Side-chain changes in a minibinder against a winged helix-turn-helix protein

The target is a winged helix-turn-helix domain-containing protein from Gammaproteobacteria.

Target sequence: MEFLDFGDMPKMTPIIGKLPKLGTNKADILMFLLSGDQPTNKQMGNKLDCVSSAARICELRQDGWLIEAHKIPYRTEMGKDVYYCKYYLMNLQDVLTHPRVQQFIEWHRKRKQ

Starting binder sequence: MREAKELLKELKKAKNAVEAAKVYKKFIKKYGSIGVNLLAHADEGKVTLENGEKMAKYFRKMKDPKLYNYFLELFELIKELQ

Predicted structure:
């Protein structure tokens, strides 16, 4: 990420989506994405006790979050060709500079204490 | 020089955040998140004749000719609309 000087340039606000209500599965999944781990559907389900993580990703996309999916193919032990997805914010480093996102992260951490 | 104009036109046609995100994804792949933020800034009318000269100097200093040319295309479009 290149350093941007305040001097000669107007601040450009990073693109973020609507911030979800704290205590919802959407908020927990957004935090997982903000951590930078690029979670799979299974990892989100296991760690967040959320059985419909794909629906929450869809809702976050509808809220304006730039979420991309990286498909990773694999073969099951039964020989079937399938894939899983790793999800990530395409502009994560930019998103993390947004004051409202920083506030959301802080409030989410306090709530989980 | 028409790429920036076409992308801005596509963004203005977007009816929801998902459609807008498709345009932003094209920009990120070519210009990075700075390019996407610039497109959104321009769509919101925040790139003006007054601040555009300062922005041009800034993008020139970044030594990224692709991003600089992209900014110049957007700035020319804004000048045409003023």
């Amino acid at each position: 990420m290149e350093f941007l000087d305040f001097g000669d340039m107007p601040k450009m606000t990073p693109i973020i989506g609507k911030l979800p209500k704290l205590g919802t599965n959407k908020a927990d999944i957004l935090m997982f994405l903000l951590s930078g781990d690029q979670p799979t559907n299974k990892q989100m389900g296991n760690k967040l006790d959320c059985v419909s993580s794909a629906a929450r990703i869809c809702e976050l996309r509808q809220d304006g979050w730039l979420i991309e999916a990286h498909k990773i193919p694999y073969r099951t032990e039964m020989g079937k060709d399938v894939y899983y997805c790793k999800y990530y914010l395409m502009n994560l480093q930019d998103v993390l500079t947004h004051p409202r996102v920083q506030q959301f992260i802080e409030w989410h951490r306090k709530r989980k204490q | 020089m028409r790429e920036a104009k076409e992308l801005l036109k596509e963004l203005k046609k977007a009816k929801n955040a998902v459609e807008a995100a498709k345009v932003y994804k094209k920009f990120i792949k070519k210009y990075g998140s700075i390019g996407v933020n610039l497109l959104a800034h321009a769509d919101e009318g925040k790139v003006t004749l007054e601040n555009g000269e300062k922005m041009a100097k800034y993008f020139r200093k970044m030594k990224d000719p692709k991003l600089y040319n992209y900014f110049l295309e957007l700035f020319e479009l804004i000048k045409e609309l003023q």

All structures and effects on binding described here are a prediction model's estimates, presumably sensible but not measured.

Step 1 makes two changes in the binder's helix 3, V36W and H41K. The modelled interaction gets much weaker. In the starting design, V36 rests against target I15 and H41 against target M12; the variant cannot be placed reliably. Tryptophan may be too bulky and lysine's charge ill suited to a methionine neighbour, but their effects cannot be separated.

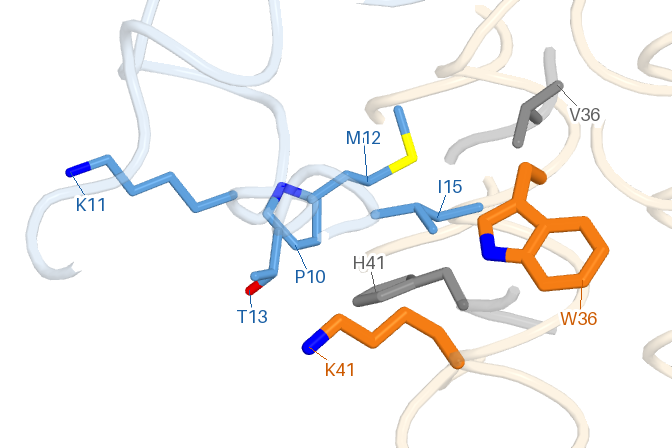
H41K and V36W laid onto the earlier pose near target P10, K11, M12, T13 and I15, with old side chains gray, new ones orange and target residues blue. Each close-up shows one of several predicted models, with close polar atoms joined by dashes; some don't hold up in repeat predictions, and the text doesn't count them.

Step 2 tries K25R and F59R, and the modelled interaction weakens sharply. Binder K25, in helix 2, forms a salt bridge with target E68 and lies against target M90, while binder F59, in helix 4, meets target M9. No dependable binding position emerges afterwards. Arginine preserves the charge at 25 but alters the shape, and at 59 it brings charge to a hydrophobic contact; either could be costly.

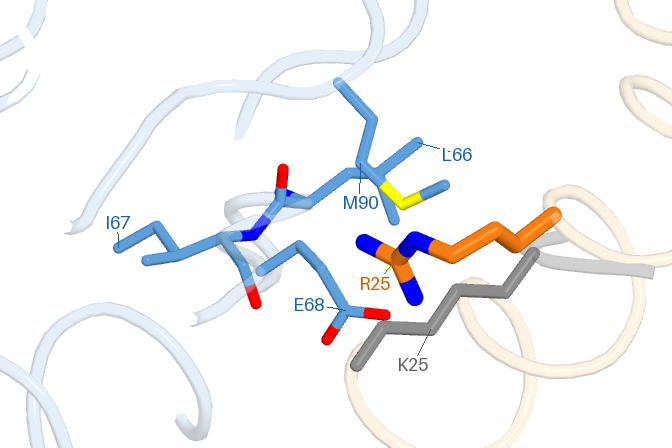
K25R laid onto the earlier pose, with target L66, I67, E68 and M90.

Step 3 is A21Q alone, which weakens the modelled interaction. The small alanine in helix 2 only grazes target L66, and with glutamine the binder's placement becomes uncertain. The longer side chain may be hard to accommodate in this version of the binder.

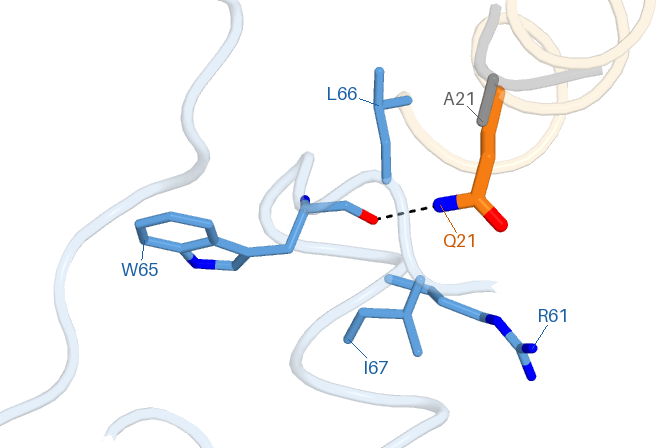
A21Q beside target R61, W65, L66 and I67.

Step 4 combines V18S and K25W. The modelled interaction is far weaker, with no trustworthy arrangement of the complex. Serine offers less surface than the valine that sits against target Q62, and tryptophan cannot replace lysine's salt bridge to target E68. Both losses may contribute.

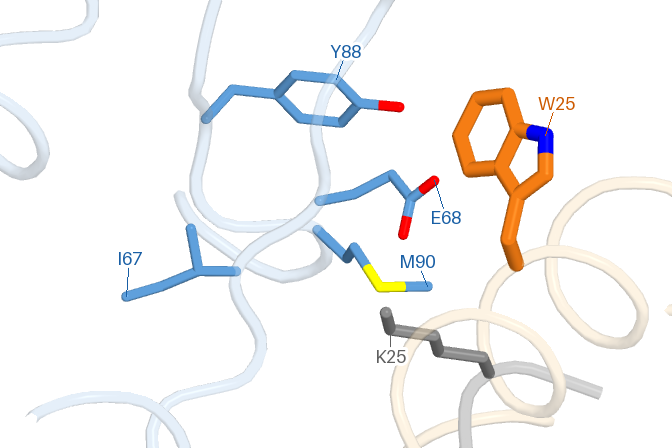
K25W beside target I67, E68, Y88 and M90.

Step 5, A17N with H41I, leaves the modelled interaction about the same. Where A17 in helix 2 only skims target residues 61 to 64, asparagine hydrogen-bonds to the backbone of target Q62 and touches target G64. Binder position 41 trades target M12 for P10. Binder K54 gains a salt bridge to target D8, and target M9 exchanges binder Y58 and F59 for N51 and K54. Gains and losses perhaps cancel, and the starting design remains the running best.

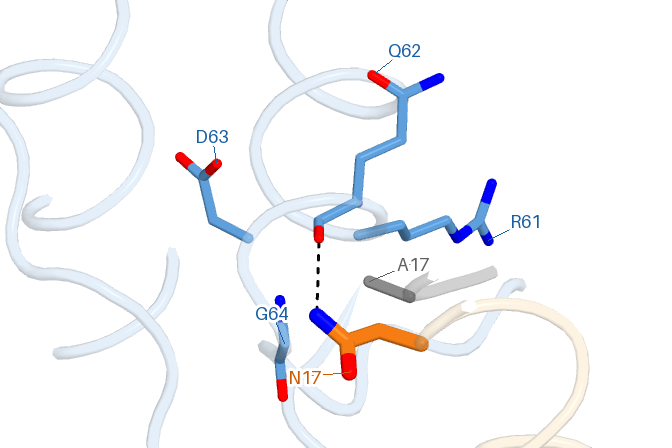
A17N beside target R61, Q62, D63 and G64.

Step 6 makes the single change V18Y, and the modelled interaction gets stronger. Valine at this helix 2 position reaches only target Q62, whereas tyrosine also lies against target R61. A broad aromatic ring plausibly suits these long side chains with their flat polar ends. Nearby, binder A21 gains contact with target G64, and binder K25 with target L66. This variant becomes the running best.

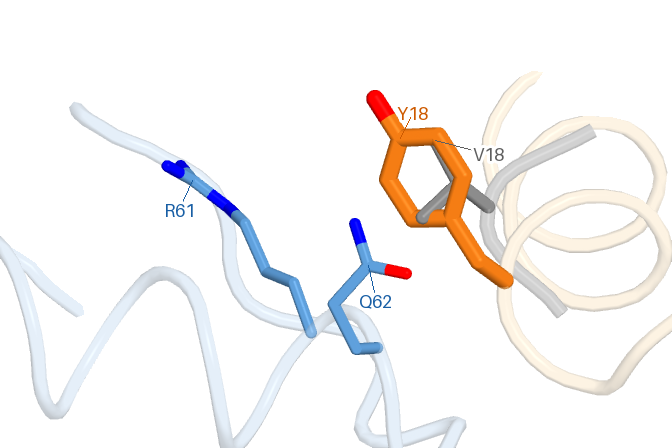
V18Y beside target R61 and Q62.

Step 7 pairs K57M with Y70A. The modelled interaction strengthens. K57 in helix 4 has no lasting partner on the target, but methionine settles against target F6, a natural match of nonpolar groups. Position 70, in helix 5, makes no steady target contact as either residue. Binder K29 also gains a salt bridge to target E68, while binder S33 leaves target D94. Neither change can be credited alone, and both are carried forward.

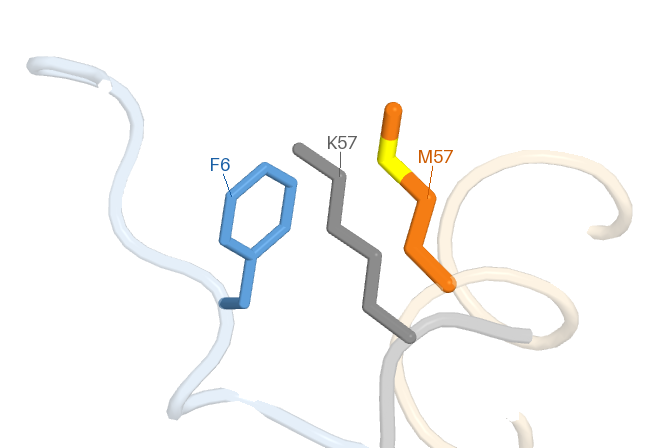
K57M beside target F6.

Step 8 introduces N51F and M55F in helix 4, and the modelled interaction becomes much weaker. N51 hardly reaches target P10, while F51 covers target P10 and M12. Binder position 55 keeps target M9 but swaps P10 for M12. Binder K54 picks up target P10, and binder F59 loses target M9. The new rings may crowd out packing that matters more than what they add.

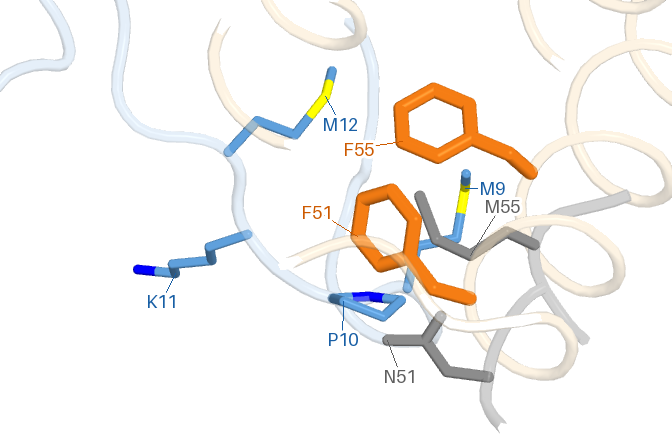
M55F and N51F beside target M9, P10, K11 and M12.

Step 9 brings A21Q together with M57G, giving a stronger modelled interaction. Glutamine keeps alanine's contact with target G64 and extends to target R61, while glycine gives up target F6. Since A21Q was unfavorable in step 3, its effect seems to depend on its surroundings, possibly on binder Y18 one turn away, though the share of M57G is unknown. Both changes enter the running best.

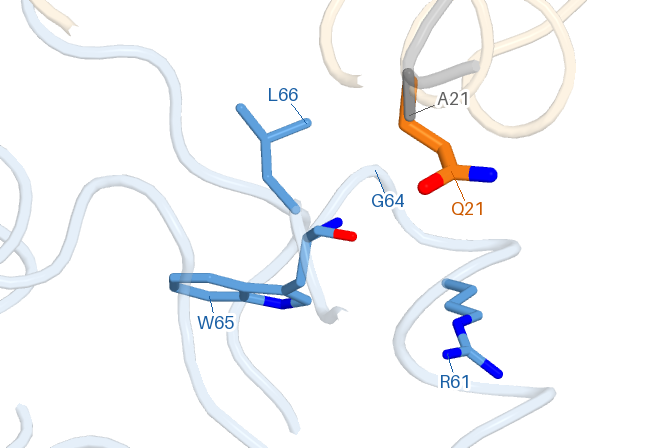
A21Q beside target R61, G64, W65 and L66.

Step 10 tests Y24E and F59Y. The modelled interaction weakens greatly, and the binder has no well-defined position. Y24 in helix 2 covers target I15 and L66, a hydrophobic patch that is probably a poor home for glutamate. F59Y adds a hydroxyl to a ring that meets target M9 and may carry its own cost.

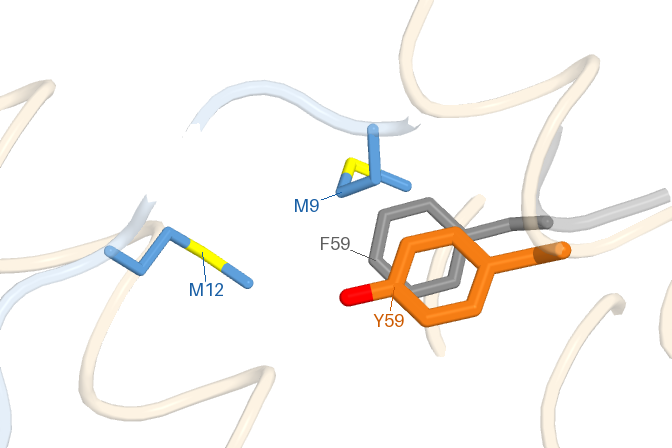
F59Y laid onto the earlier pose, with target M9 and M12.

Step 11 is A17S, and the modelled interaction comes out weaker. Unlike the lightly touching alanine, serine hydrogen-bonds to the backbone of target Q62. Binder Q21 gains hydrogen bonds to the backbone of target R61 and W65, and shifts from target G64 to L66. However, binder Y18 loses both target R61 and Q62. The added hydrogen bonds apparently do not repay the lost aromatic packing.

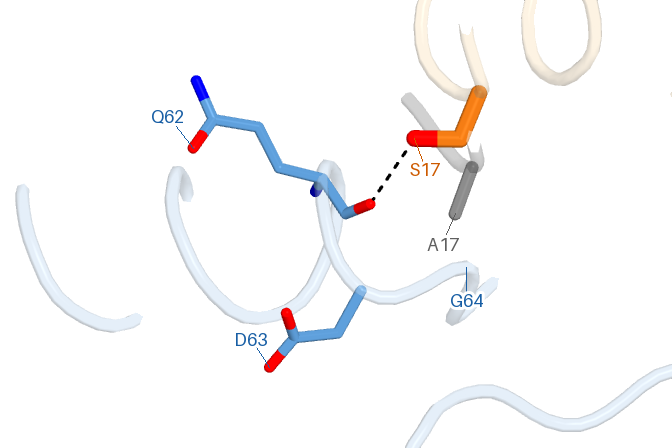
A17S beside target Q62, D63 and G64.

With Y58I in step 12, the modelled interaction is essentially unchanged. Isoleucine keeps this helix 4 position against target M9 and also touches target D8. A nonpolar side chain without a ring seems sufficient here, but the running best retains tyrosine.

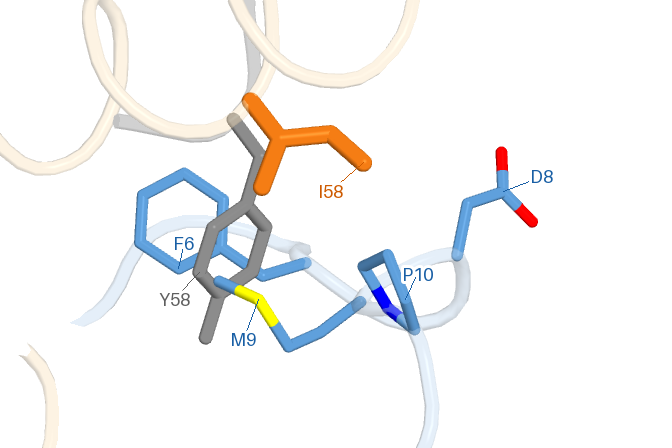
Y58I beside target F6, D8, M9 and P10.

Step 13 makes the change V36I. The modelled interaction gets far weaker. Isoleucine preserves valine's contact with target I15 and adds target N91. Elsewhere, binder L38 loses target M12, binder K25 loses target L66, and binder Q21 moves from target R61 to L66. This suggests a snug site where even one extra carbon shifts how helices 2 and 3 sit, consistent with the tryptophan variant of step 1.

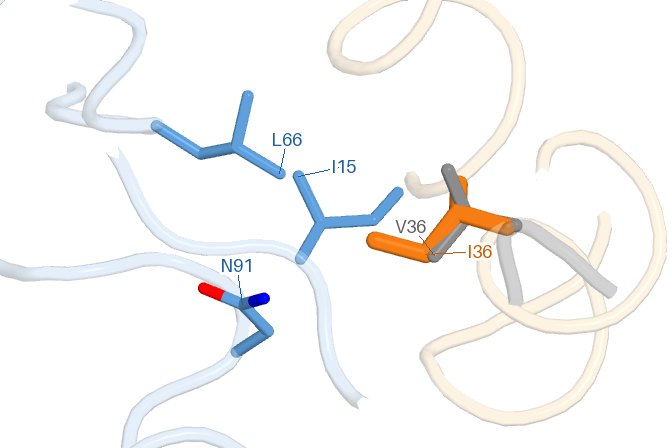
V36I beside target I15, L66 and N91.

Step 14 combines Q21S and K46E, and a much weaker modelled interaction results. Serine still touches target G64 but no longer reaches target R61, and binder V36 loses target I15. Binder position 46, in a loop, has no stable target contact before or after, so the contacts do not show what its charge reversal contributes.

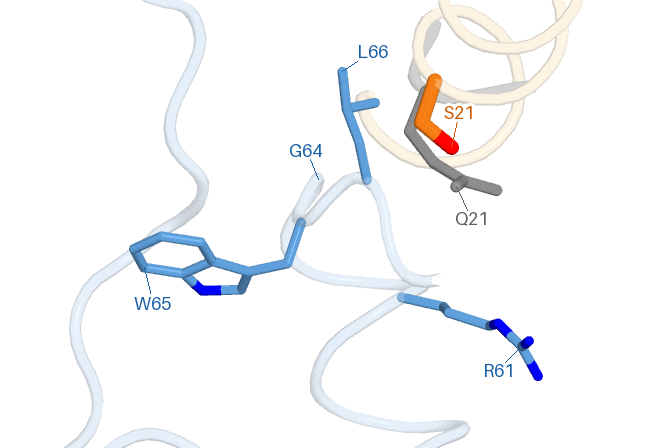
Q21S beside target R61, G64, W65 and L66.

Step 15, K25Y, greatly weakens the modelled interaction. In the running best, this lysine lies along target L66 and M90, hydrogen-bonds to the backbone of target I67 and pairs with target E68, despite the positive charge of target R61 nearby. With tyrosine, no reliable complex is predicted. The site appears to need lysine's slender chain and charged tip, neither of which a neutral ring supplies.

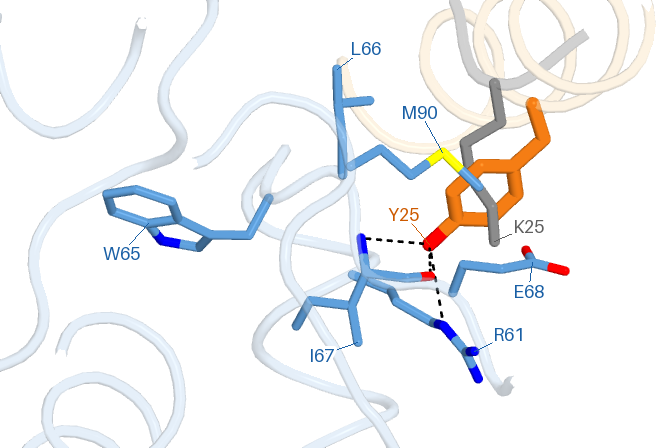
K25Y beside target R61, W65, L66, I67, E68 and M90.

Step 16 tries Q21S with H41V. The modelled interaction gets weaker. Serine again loses target R61, while valine keeps histidine's contact with target M12 and adds target P10. Binder K46 also meets target P10 and binder K54 forms a salt bridge with target D8, but binder F59 comes away from target M9. The lost contacts may outweigh the new ones, though neither change is isolated.

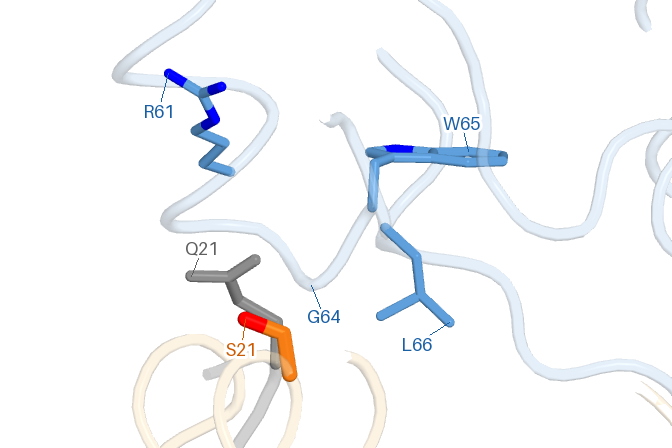
Q21S with target R61, G64, W65 and L66 around it.

In step 17, H41I and K61L make the modelled interaction much weaker. Isoleucine adds target P10 to the existing M12 contact, and leucine in helix 4 loses lysine's faint contact with target F3 and L4. Binder S33, K46 and K54 gain contacts with target D94, P10 and D8, respectively, while binder F59 loses target M9. H41I and that same loss also occur in step 5 without net harm, so the contacts do not fully explain this drop.

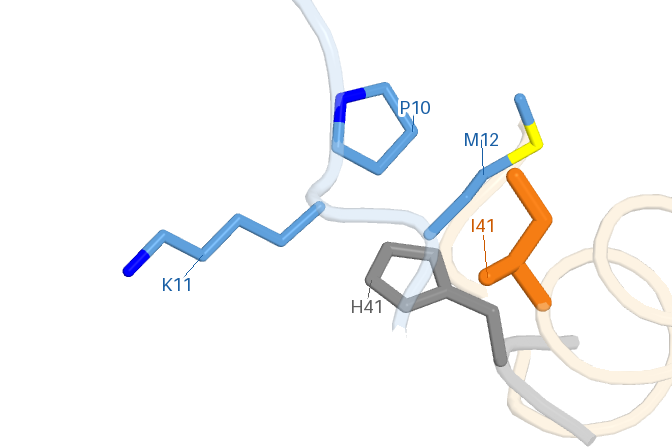
H41I beside target P10, K11 and M12.

Step 18 places Q21F and K25W in helix 2. The modelled interaction becomes far weaker, and the binder's placement is unresolved. Large rings replace the glutamine that meets target R61 and G64 and the lysine that pairs with target E68. Losing lysine is a plausible cause given step 15, although phenylalanine may add crowding.

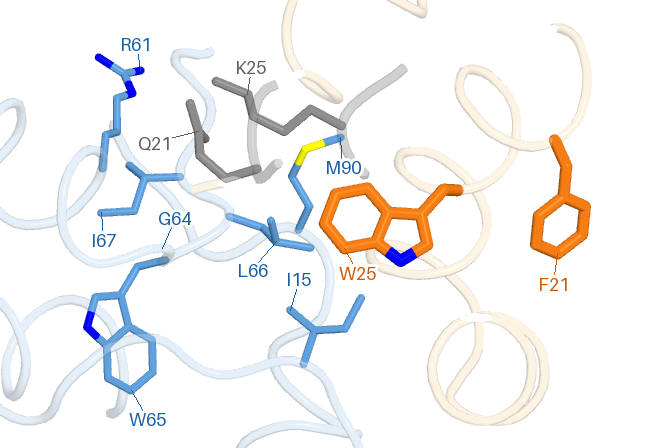
K25W and Q21F laid onto the earlier pose, with target I15, R61, G64, W65, L66, I67 and M90.

The best design overall is the one from step 9. It differs from the start by V18Y, A21Q, K57G and Y70A, its modelled interaction is much stronger, and its interface is predicted with confidence.

Final binder sequence: MREAKELLKELKKAKNAYEAQKVYKKFIKKYGSIGVNLLAHADEGKVTLENGEKMAGYFRKMKDPKLYNAFLELFELIKELQ

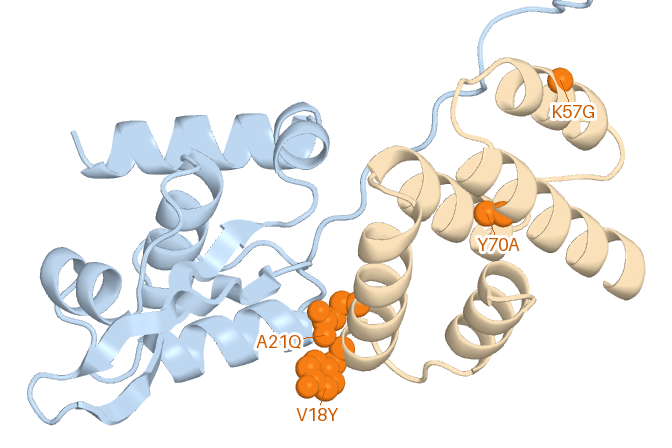
The whole final complex, with the target pale blue, the binder pale orange and side chains that differ from the start as orange spheres.

Against this target, the predictions favor a binder whose helix 2 combines broad packing with well-placed positive charge. That means tyrosine at 18 against target R61 and Q62, glutamine at 21 reaching target R61 and G64 in the context of the other retained changes, and a small alanine at 17. Binder Y24 covers target I15 and L66, binder I28 meets target M90 and N91, and lysines at 25 and 29 pair with target E68. Every variant that replaces K25 is predicted to bind far more weakly.

In helix 3, the predictions favor valine at 36, which joins binder A40 on target I15. Binder N37, L38 and H41 surround target M12, with N37 also hydrogen-bonding to target D94. In helix 4, they favor hydrophobic side chains at 55, 58 and 59 around target M9, with either tyrosine or isoleucine tolerated at 58. They argue against extra bulk at 36, serine at 17 and a ring at 25, and, less certainly because the changes came in pairs, against charge at 24, 41 or 59, serine at 21, and phenylalanines at both 51 and 55. Added contacts tend to be favored only when the existing packing survives.